Sequence changes in a minibinder to a halobacterial MarR regulator

The target was a MarR family transcriptional regulator from Halobacteria.

Target sequence: MYDTTDPRPPLPEWILECYTFLCEQEVDEDASSFSREQALDSLLEAQTLELEPEDVNHALTRLLERGYLYEVDDKLRVTTPSE

Starting minibinder: HPPLSPEEEAEVKRDLFALLEYIKEENRMFFRSLVRDYMRGEITEEQVKKLMVDFMVREARLYDPERFGPRIARRYSRRQFEKFFEEFLRELRQ

All structures and outcomes were computed rather than measured, with each change judged by the score a prediction model gave the interface.

Trial 1. Phe30, in the binder's first helix, was changed to Met, and the predicted effect was strongly negative. The ring had rested against target Gly67 and Tyr70, whereas the variant could not be placed reliably. In this background, a flexible chain may have covered that surface less well.

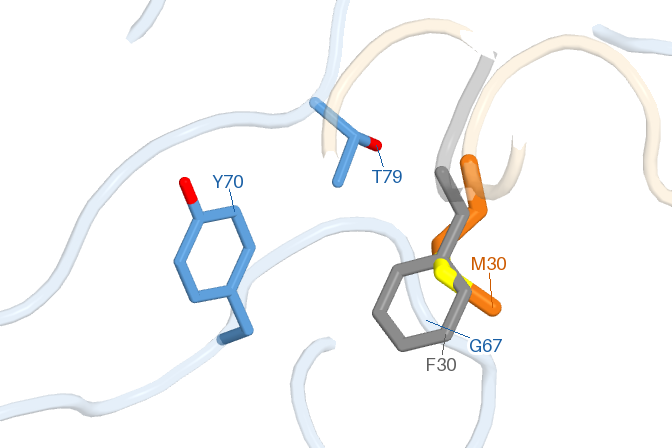
Phe30 to Met near target Gly67, Tyr70 and Thr79, with the old side chain gray, the new one orange and target residues blue. In every panel, a dashed line is a polar contact in that particular model; only those that persist from model to model count as bonds in the text.

Trial 2. Phe30 to Leu with Ile43 to Lys was far inferior to the starting design by the score. Besides the ring, this removed a hydrophobic loop side chain lying against target Val72. The binding mode became uncertain, and neither replacement could be blamed alone.

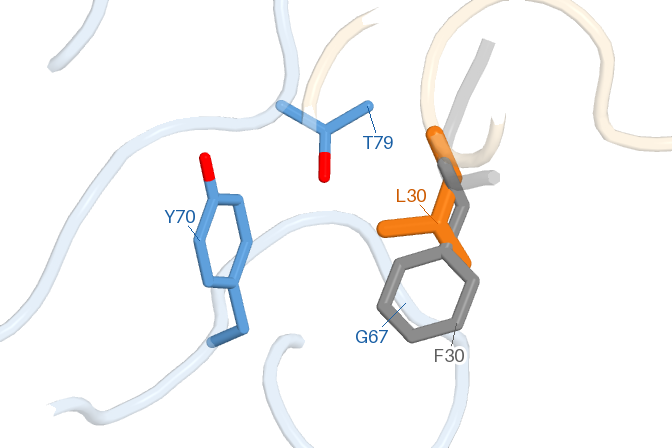
Phe30 to Leu, overlaid on the earlier pose, with target Gly67, Tyr70 and Thr79.

Trial 3. Leu34 to Tyr and Phe55 to Trp together had a large negative predicted effect. Leu34 had touched target Tyr70, and Phe55, in the second helix, target Gly67. Larger rings may have crowded this patch, although no dependable complex emerged to show it.

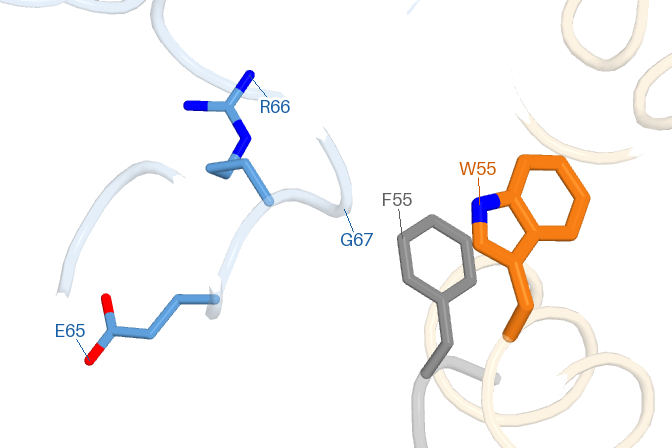
Phe55 to Trp beside target Glu65, Arg66 and Gly67.

Trial 4. With Asp37 to Asn and Phe55 to Ile, the design was far inferior by the score, and its placement was doubtful. Asp37, in the first helix, had hydrogen-bonded to target Tyr70 and formed a salt bridge with Arg77. A neutral amide cannot keep that charge pairing, though losing the ring against target Gly67 may also have mattered.

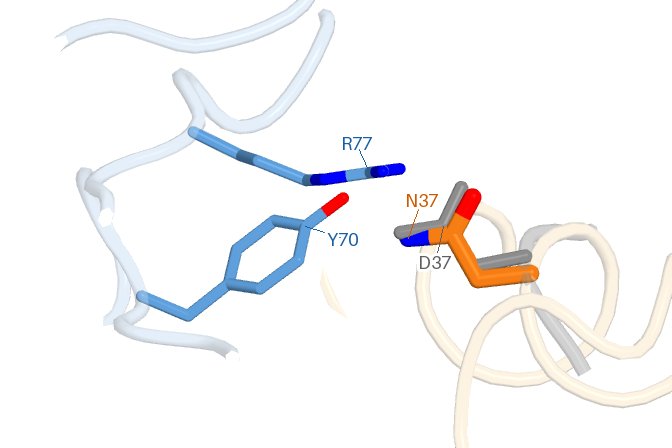
Asp37 to Asn, overlaid on the earlier pose, with target Tyr70 and Arg77.

Trial 5. The predicted effect of Glu59 to Asp, in the second helix, was negative. Glutamate had formed a salt bridge with target Arg8, and the variant had no reliable pose. Since the charge was unchanged, shorter reach was a plausible cause.

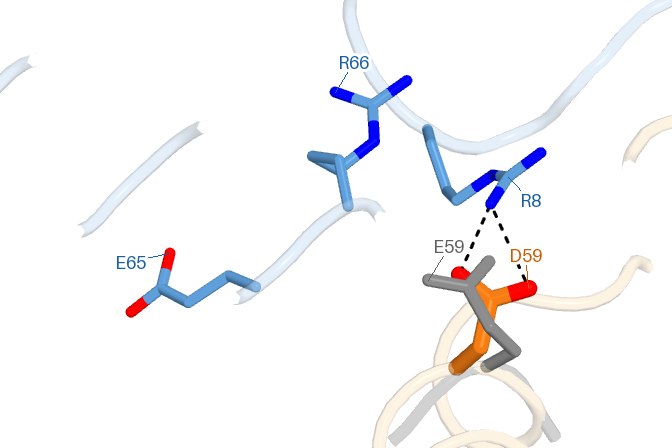
Glu59 to Asp near target Arg8, Glu65 and Arg66.

Trial 6. Ser33 to Asn, in the first helix, was superior by the score and became the current lead. Like serine, asparagine lay against target Tyr70 and hydrogen-bonded to the Thr80 backbone, but it also reached Thr79. The longer polar side chain apparently filled the site better. Elsewhere, binder Tyr63 gained contact with target Asp6, while binder Glu26 came near that residue's like charge.

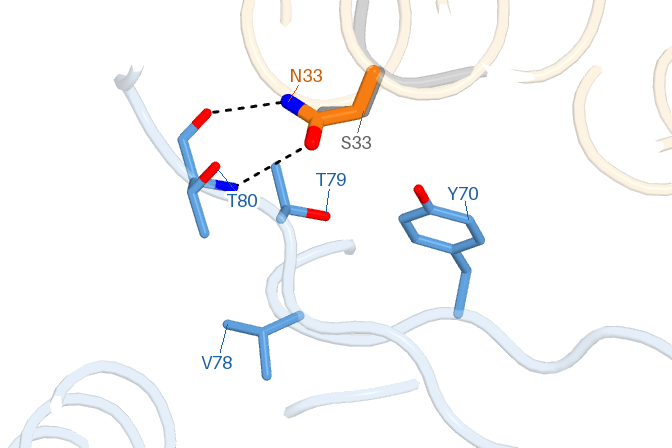
Ser33 to Asn among target Tyr70, Val78, Thr79 and Thr80.

Trial 7. Asp15 to Lys, in the first helix, was far inferior to the current lead by the score. Aspartate had only grazed target Tyr2; lysine made no stable contact, and binder Tyr63 lost touch with target Asp6. These small differences did not explain so large a decline.

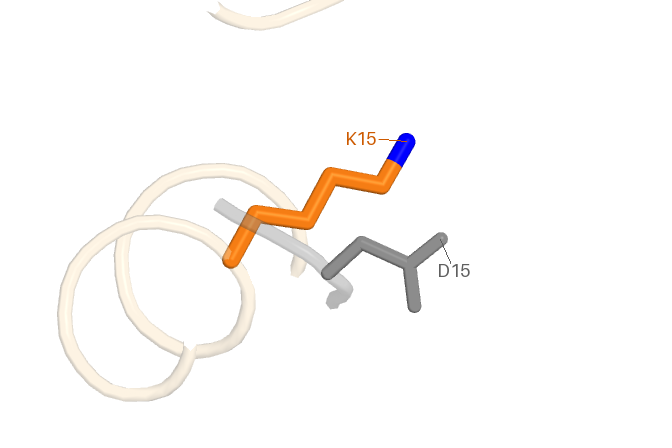
Asp15 to Lys, with the old binder overlaid on the new pose and no target residue near enough to draw.

Trial 8. For Asp15 to Asn, Tyr22 to Gly and Ile43 to Tyr, the predicted effect was strongly negative. The original residues had respectively brushed target Tyr2, hydrogen-bonded to the Thr4 backbone and touched Val72. No trustworthy pose remained. Glycine removed a side chain and may have loosened the first helix, but its share was not isolated.

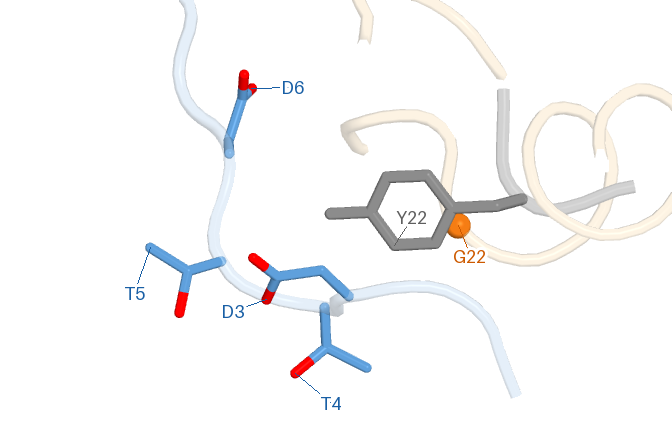
Tyr22 to Gly, overlaid on the earlier pose, with target Asp3, Thr4, Thr5 and Asp6.

Trial 9. Ala18 to Gly, Phe30 to His and Leu34 to Glu gave a design far inferior by the score, with uncertain placement. Ala18 had scarcely reached target Tyr2, while Phe30 and Leu34 had both covered target Tyr70. Polar or charged groups probably suited that aromatic surface poorly.

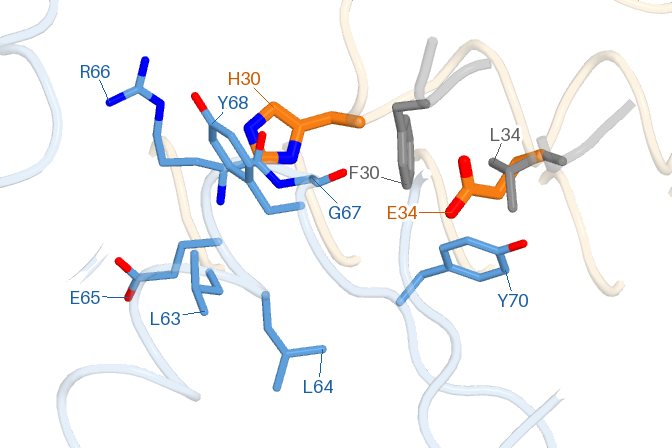
Phe30 to His and Leu34 to Glu, overlaid on the earlier pose, with target Leu63 through Tyr68 and Tyr70.

Trial 10. Gly69 to Ser, in a binder loop, and Leu89 to Lys, in the third helix, had a positive predicted effect, and both entered the current lead. Neither position contacted the target steadily before or after. Binder Phe55 lost contact with target Gly67, as did binder Tyr63 with target Arg8, so the contacts did not explain the gain.

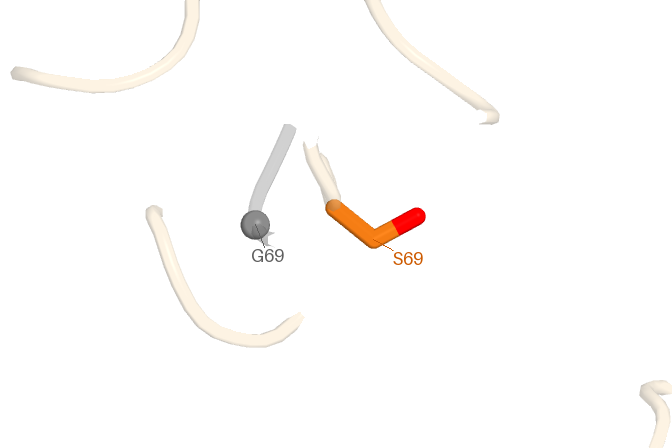
Gly69 to Ser, with the old binder overlaid on the new pose and no target residue near enough to draw.

Trial 11. Met29 to Arg, Pro65 to Ala and Arg71 to Glu left the score essentially unchanged and were not retained. In the first helix, Arg29 preserved methionine's contact with target Pro81 and added a hydrogen bond to the Thr80 backbone, without net benefit in this combination. The other two positions had no lasting target contact.

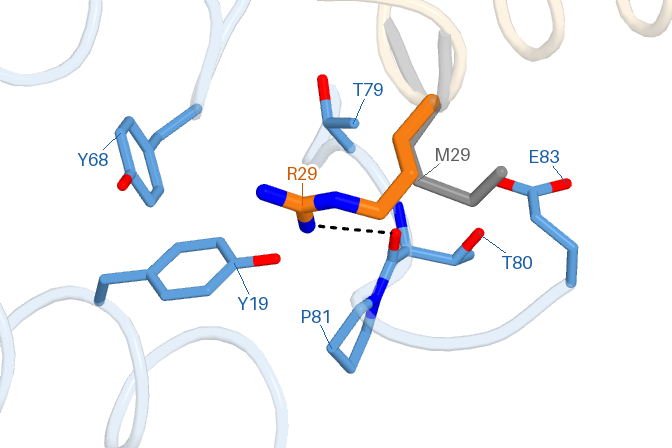
Met29 to Arg near target Tyr19, Tyr68, Thr79, Thr80, Pro81 and Glu83.

Trial 12. The combination of Phe30 to Met, Phe55 to Asp and Phe68 to Tyr was inferior by the score. Met30 kept the contacts with target Gly67 and Tyr70. However, position 55 lost its contact with target Arg66, and loop position 68 its contact with target Tyr2. Aspartate may have been unwelcome near the acidic target Glu65.

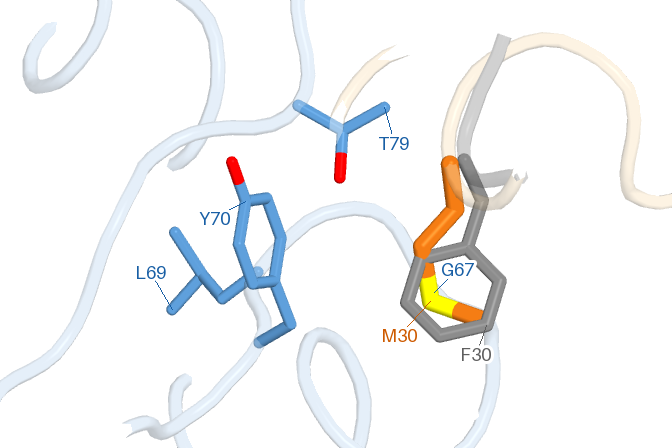
Phe30 to Met beside target Gly67, Leu69, Tyr70 and Thr79.

Trial 13. On its own, Pro65 to Ala had a negative predicted effect. Neither residue engaged the target steadily, and contacts actually appeared elsewhere, including a hydrogen bond from binder Arg32 to target Ser82. Proline may have usefully stiffened its loop, a loss perhaps offset by the other replacements in trial 11.

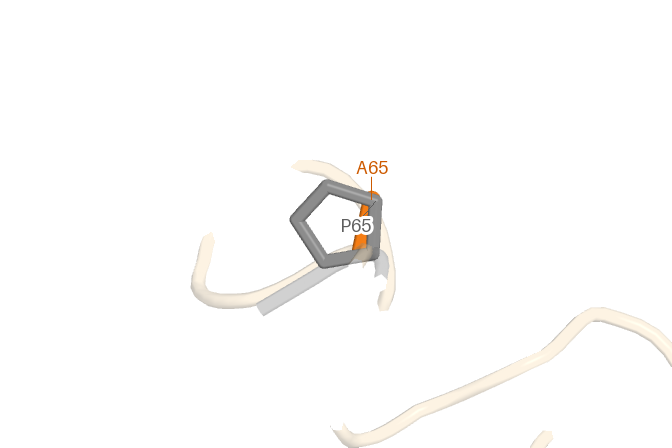
Pro65 to Ala, with no target residue near enough to draw.

Trial 14. Phe30 to Met, Phe55 to Gln and Phe68 to Tyr were about level by the score with the current lead, which stood. Met30 again touched target Gly67 and Tyr70, and Tyr68 again lacked a partner. Only position 55 differed from trial 12, suggesting that neutral glutamine, hydrogen-bonded to the target Glu65 backbone, fitted better than aspartate. Met30, so costly in trial 1, was tolerated in this setting.

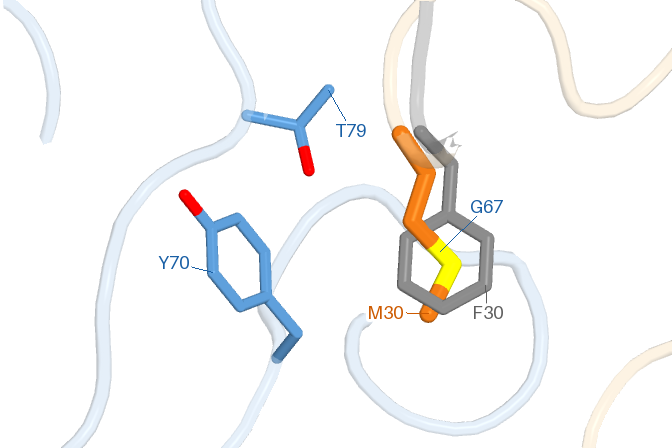
Phe30 to Met with target Gly67, Tyr70 and Thr79.

Trial 15. The predicted effect of Phe30 to Leu, Phe55 to Gln and Leu62 to Ala was neutral, and none was kept. Leu30 held target Tyr70 but not Gly67, while Gln55 again exchanged contact with target Arg66 for the Glu65 backbone bond. Ala62, in the second helix, still reached target Arg8. These contacts apparently sufficed without either ring.

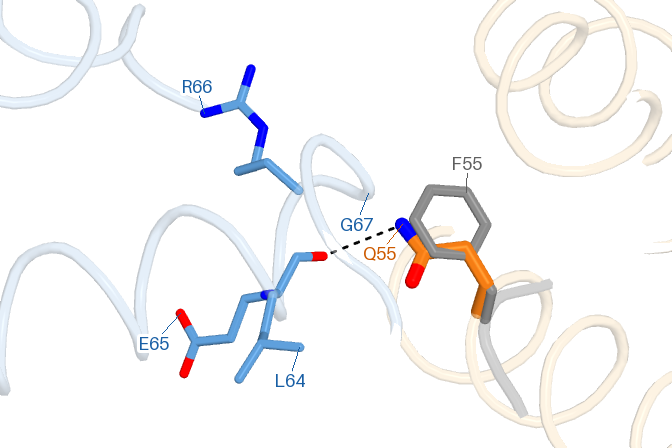
Phe55 to Gln beside target Leu64, Glu65, Arg66 and Gly67.

Trial 16. Met29 to Gln, Leu51 to Ser and Arg58 to Pro proved far inferior by the score. Gln29 traded target Pro81 for Ser82 and hydrogen bonds to Thr80. Leu51 had skimmed target Tyr70, Glu71 and Val72, whereas serine grazed only Glu71. Position 58 lost its light touch on target Glu65, and binder Asn33 its contact with target Thr79. Proline may also have distorted the second helix.

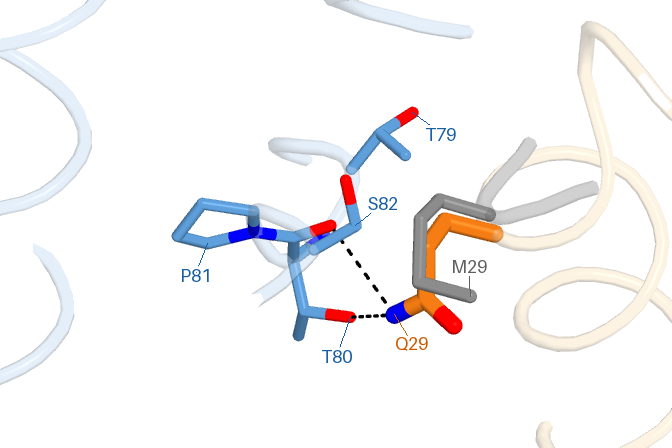
Met29 to Gln near target Thr79, Thr80, Pro81 and Ser82.

Trial 17. Asp15 to Trp, Leu19 to Tyr and Asp37 to Gln had a strongly negative predicted effect and yielded no convincing complex. The first two added bulk where the first helix had met target Tyr2. The third, as in trial 4, removed the carboxylate that had engaged target Tyr70 and Arg77, a likely but unisolated contributor.

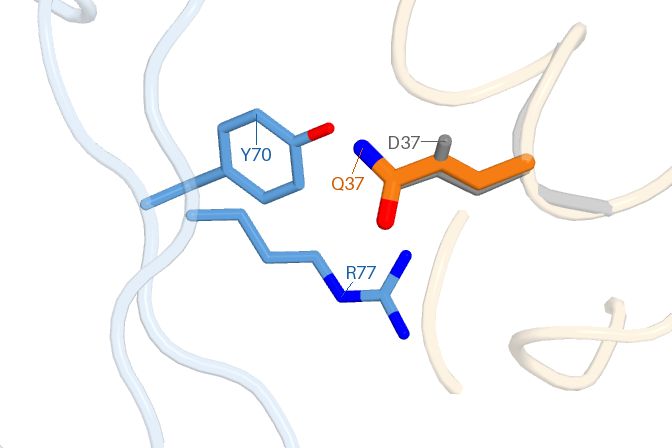
Asp37 to Gln, overlaid on the earlier pose, with target Tyr70 and Arg77.

Trial 18. Arg28 to Gly, Met29 to Arg and Lys83 to Arg were together superior by the score and were retained. Arg29 kept contact with target Pro81, reached Ser82 and hydrogen-bonded to the Thr80 backbone, as suits a long chain with a polar tip. Positions 28 and 83 remained without stable target contacts. Binder Glu26 gained a salt bridge to target Arg8, while binder Glu42 and Phe55 settled against target Arg77 and Gly67, respectively. Arg29 was never tested alone, so the credit belonged to the set.

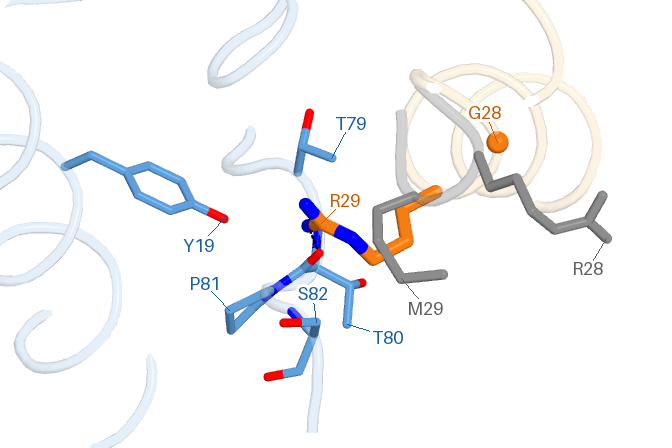
Met29 to Arg and Arg28 to Gly with target Tyr19, Thr79, Thr80, Pro81 and Ser82.

The best design was that of trial 18, carrying Arg28 to Gly, Met29 to Arg, Ser33 to Asn, Gly69 to Ser, Lys83 to Arg and Leu89 to Lys. It was far superior to the start by the score, and its interface was predicted with confidence.

Final sequence: HPPLSPEEEAEVKRDLFALLEYIKEENGRFFRNLVRDYMRGEITEEQVKKLMVDFMVREARLYDPERFSPRIARRYSRRQFERFFEEFKRELRQ

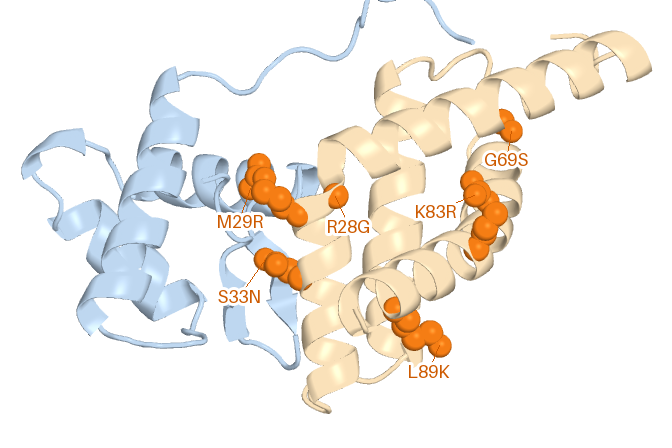
The final complex, with the target pale blue, the binder pale orange and side chains differing from the start as orange spheres.

The predictions favored hydrophobic side chains at binder positions 30 and 34 over target Tyr70, with Ile43 against target Val72. Beside this patch, they favored hydrogen-bonding residues able to reach the target Thr80 backbone: asparagine at 33 and, less certainly, arginine at 29. Acidic binder residues met the target's arginines, with Asp37 and Glu42 at Arg77, Glu26 at Arg8, and Glu59 at both Arg8 and Arg66. Binder Leu62 and Tyr63 covered the target loop around Arg8, and position 55 accepted phenylalanine or, in combination, glutamine.

The predictions disfavored shortening binder Glu59, placing lysine at 15 or aspartate at 55, and replacing Pro65 with alanine alone, while the cost of losing the Phe30 ring depended on the surrounding sequence. Neutralizing Asp37, enlarging positions 34 and 55, adding charge to the hydrophobic patch and putting proline in the second helix also appeared best avoided, though that evidence came only from combined replacements.